# Nanobody design against a Tat pathway signal sequence protein

The target was a Tat pathway signal sequence protein from leotiomyceta.

Target sequence: MNDEESLSCGVLNFADFMTPPGNVRYPMVYNLTYTREPTDETNAAWDAMFPTGVGFVKHPEISPELSGIAVFHELHCVNMLRVGYYAALNGNIAEMQHIHDHNKRPDPHHLRHCFDYLRQSLICNADTNLEPVDFELGGVTGWKFERTCRNFDKVKEWAEEWHSWDPAIEQPGRR

Starting nanobody, numbered sequentially rather than by an antibody scheme: EVQLVESGGGVVQPGGSLRLSCVASRIFLFPWLMAWYRQTPGNQRDWLATIKLMATKHYADSVKGRFTVSRDNAKNTVYLQMNSLRPEDTALYYCRDDILEYWGQGTLVTVSS

Every structure and every verdict on binding came from prediction, not measurement.

## CDR1 and CDR2 around target V54 and H76

Trial 1 changed the binder from L to F at position 29 and L to S at position 53. The calculation had no clear preference, so the starting design remained the baseline. F29 hydrogen-bonded through its backbone to target H73 and packed against target H110 and H113, improving on the leucine's glancing contacts. The small serine gave up L53's packing on target D47, F50 and V54. The pose shifted, and gain and loss may have cancelled.

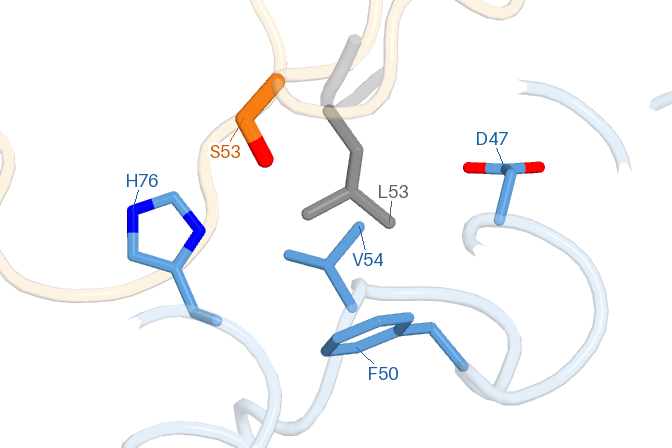
L to S at position 53, with the old side chain gray, the new one orange, and target D47, F50, V54 and H76 blue. In every panel, a dashed line is a polar contact in that particular model; the text counts only contacts that most of the models share.

Trial 2, F to W at position 30, was favored by the calculation and became the baseline. F30 had rested against target H76 and H110, whereas W30 only grazed H76. The benefit may have come from the accompanying shift in pose, which brought binder L29 against target H113 and let framework Y37 pack on target A168 and hydrogen-bond to its backbone.

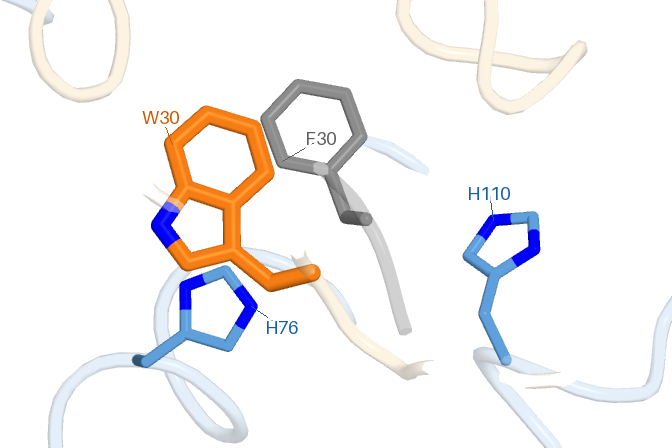
F to W at position 30, with target H76 and H110.

In trial 3, W to H at position 32 was expected to give a weaker binder and was dropped. W32 had only brushed target V54 in the baseline, while the histidine packed against target F56. Binder L53 lost target D47. A smaller, more polar ring may suit this hydrophobic patch less well.

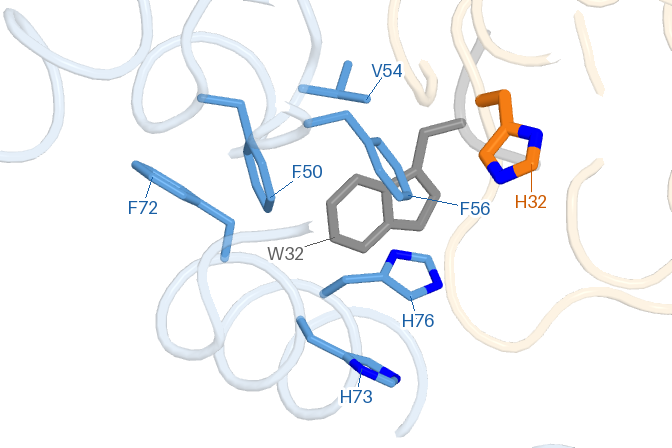
W to H at position 32, with target F50, V54, F56 and H76.

## CDR2, CDR3 and the target's C-terminal loop

Trial 4 combined L to F at position 53 with R to G at position 96. The calculation strongly disfavored the pair, which was discarded. In CDR3, R96 had hydrogen-bonded to the backbone of target D166 and lain against target A168. The mutant could not be placed reliably, leaving its contacts unknown.

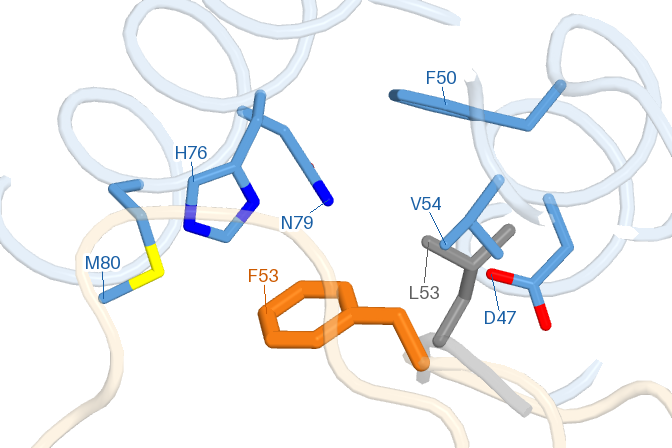
L to F at position 53, with target D47, F50, V54 and H76.

Trial 5, K to E at position 52, was expected to bind much more weakly, and the lysine stayed. In CDR2, it had packed on target T52 and V54 and hydrogen-bonded to the backbones of target T52 and R175. Glutamate formed a salt bridge with R175, but it cannot donate hydrogen bonds to backbone carbonyls. Its negative charge may also have disturbed the neighboring patch, where binder L53 lost target D47 and V54.

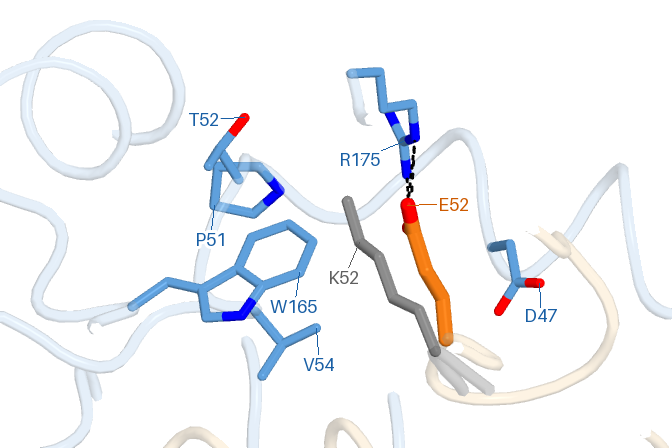
K to E at position 52, with target T52, V54 and R175.

Trial 6 made R to W at position 96, which was strongly disfavored and set aside. No dependable pose emerged. A rigid indole plausibly could not reproduce the flexible arginine's reach to the backbone of target D166.

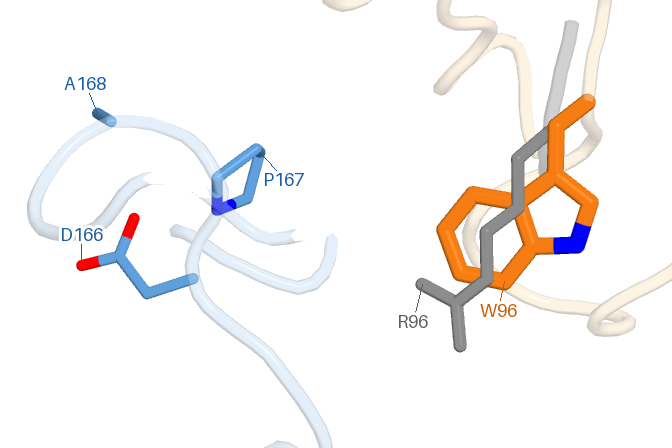
R to W at position 96, with target D166, P167 and A168.

Trial 7 paired R to S at position 96 with L to H at position 100. A much weaker binder was expected, so neither was kept. Serine made no lasting contact, and position 100 merely traded a light touch on target L66 for one on F56. The pose shifted and binder Y37 left target A168. Given trial 6, losing the arginine was the likelier cause.

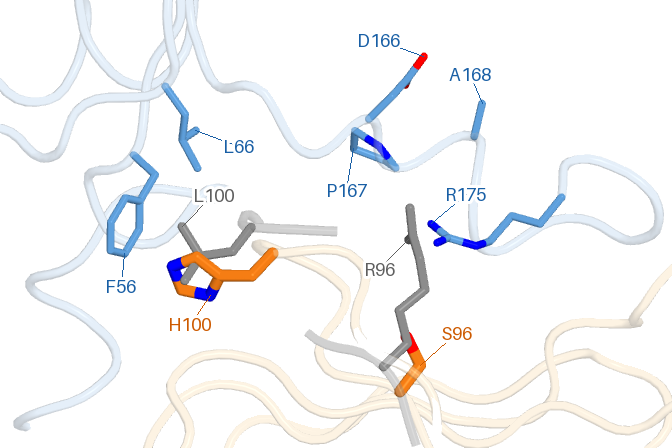
R to S at position 96 and L to H at position 100, with target F56, L66, D166 and A168.

## CDR contacts and framework Y37

Trial 8 introduced L to T at position 29 and W to M at position 32. Predicted binding was essentially unchanged, and the baseline stood. Threonine lost the leucine's contact with target H113, while methionine settled against target V54 and H76, perhaps compensating. Binder Y37 and R96 lost their hydrogen bonds to the target backbone, suggesting that those bonds alone did not explain the arginine's value.

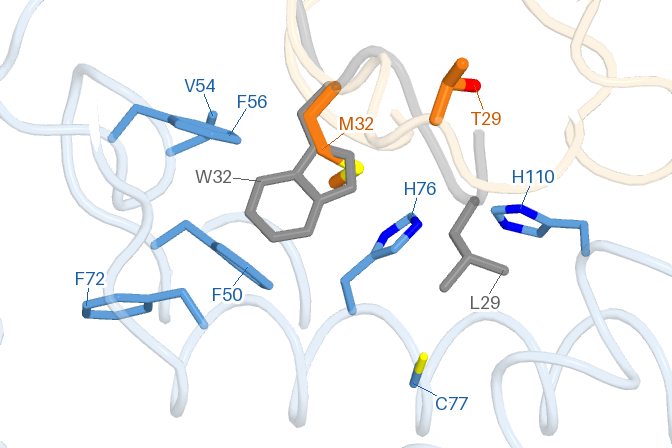
W to M at position 32 and L to T at position 29, with target V54, H76 and H110.

In trial 9, E to D at position 101 was disfavored and left behind. Binder E101 had sat near the like charge of target D166, and the shorter aspartate had no persistent contact. Any relief of repulsion was apparently outweighed by a shifted pose, in which framework Y37 lost target A168 and framework W47 lost target P172.

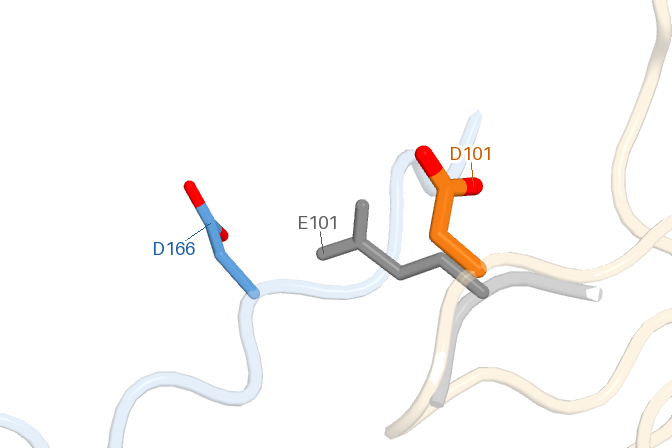
E to D at position 101, with target D166.

Trial 10, A to P at position 35 with L to F at position 53, was expected to weaken binding and was not retained. Proline lost the alanine's faint contact with target Q171. F53 lay against target H76 and M80 instead of the leucine's patch. As the pose moved, binder L33 left target W165 and binder Y37 left target A168. Either mutation could have been responsible.

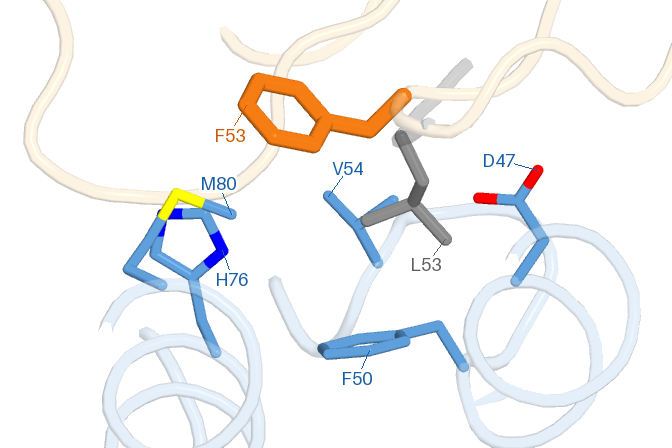
L to F at position 53, with target D47, F50, V54, H76 and M80.

## Between the target's helices and W165

Trial 11 joined L to F at position 29 with K to I at position 52. The calculation favored the pair, and both entered the baseline. F29 kept the packing on target H113 and added a backbone hydrogen bond to target H73. I52 exchanged the lysine's contacts for packing on target W165, a reasonable partner for a branched hydrocarbon. Neither mutation was tested alone.

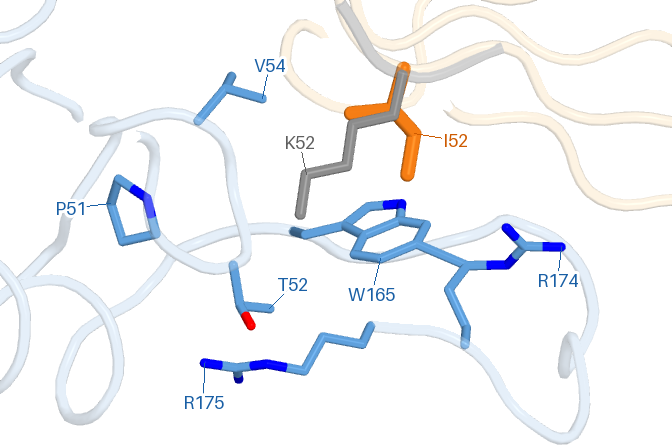
K to I at position 52, with target T52, V54, W165 and R175.

Trial 12 made F to W at position 28 and L to W at position 53. This was expected to be a weaker binder and was dropped. W28 lost the backbone hydrogen bond to target H110. W53 packed on and hydrogen-bonded to target H76 but abandoned target D47, F50 and V54, perhaps being too bulky for the leucine's place.

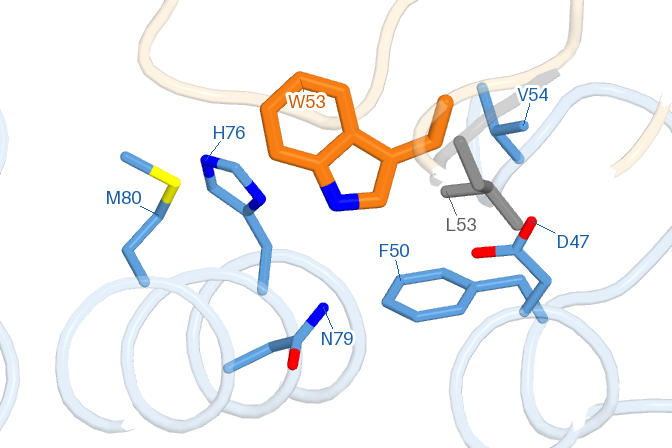
L to W at position 53, with target D47, F50, V54 and H76.

Trial 13, W to Y at position 30, was neither favored nor disfavored, so tryptophan stayed. By then W30 hydrogen-bonded to the backbone of target V54 and packed broadly, including on target F56, I69 and F72. Tyrosine packed only on target H76, which binder W32 also gained. The contacts did not explain the tolerance.

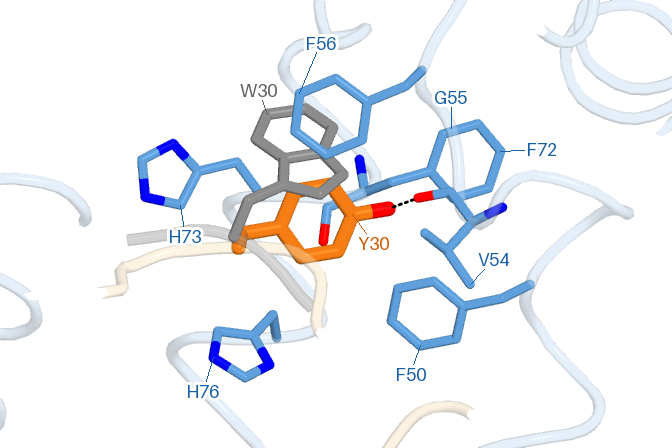
W to Y at position 30, with target V54, F56, F72 and H76.

In trial 14, T to Y at position 50 and L to H at position 53 were together disfavored, leaving the baseline intact. Histidine retained the leucine's partners, though with a more polar side chain. Y50 replaced a hydrogen bond to target Q171 with packing on target W165, which binder I52 lost. The tyrosine may have crowded out the isoleucine.

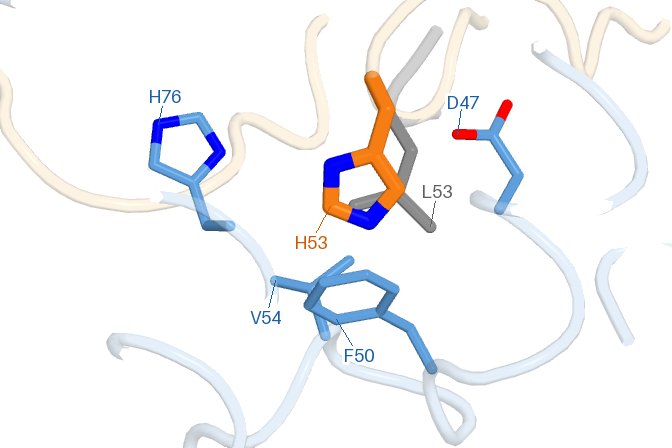
L to H at position 53, with target D47, F50, V54 and H76.

Trial 15 combined P to S at position 31 with I to W at position 52. Weaker binding was expected, and both were discarded. Serine surrendered the proline's packing on target F50, V54 and H76. W52 left target W165 for target F50, P51, T52, V54 and R175, but that wider footprint apparently did not offset the losses.

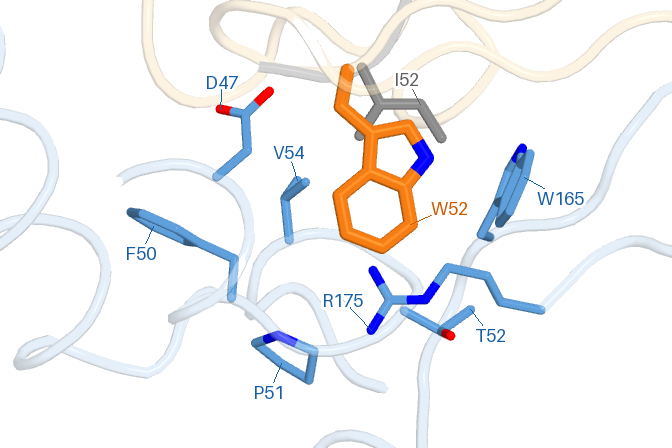
I to W at position 52, with target F50, P51, T52, V54, W165 and R175.

Trial 16 made H to F at position 58 and D to E at position 98. The result was expected to be a stronger binder, and both were kept. H58 had packed on target R174, and phenylalanine extended that contact to target W165, Q171 and G173. The longer E98 lost target P167 but hydrogen-bonded to target W165 as well as Q171. Either or both may have improved the fit to this loop.

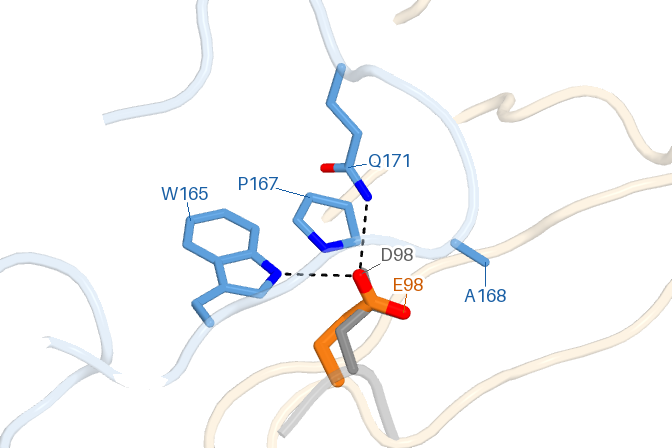
D to E at position 98, with target W165, P167 and Q171.

## The whole interface

The best design came from trial 16 and carried W30, F29, I52, F58 and E98. The calculation strongly favored it over the start.

Final sequence: EVQLVESGGGVVQPGGSLRLSCVASRIFFWPWLMAWYRQTPGNQRDWLATIILMATKFYADSVKGRFTVSRDNAKNTVYLQMNSLRPEDTALYYCRDEILEYWGQGTLVTVSS

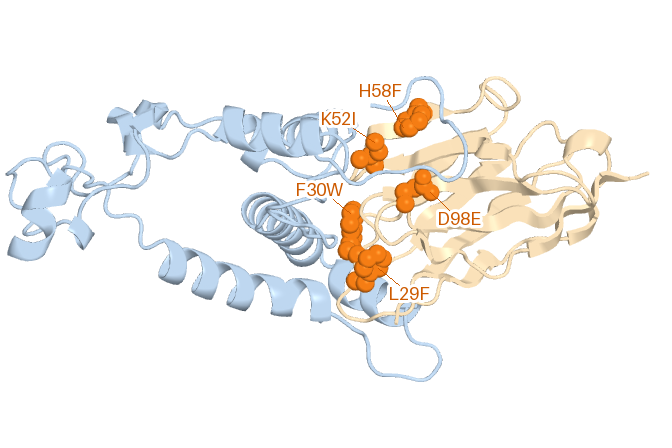
The final complex, with the target pale blue, the binder pale orange and the mutated side chains as orange spheres.

The predictions favored a binder that held the target's C-terminal loop with both packing and hydrogen bonds. Hydrophobic binder residues L33, I52 and F58 gathered around target W165, while binder Y37, W47, T50 and E98 hydrogen-bonded to target Q171. Arginine was preferred at binder position 96, beside target D166 and A168.

Around target F50, V54, F56 and H76, the predictions favored nonpolar binder side chains: tryptophan or tyrosine at 30, tryptophan or possibly methionine at 32, and leucine at 53. The backbone of binder residues 54 to 56 hydrogen-bonded to target D47.

They argued against replacing binder R96, and against glutamate at 52, histidine at 32 or aspartate at 101. Aromatic rings at 53 also appeared unfavorable, although each was tested alongside another mutation.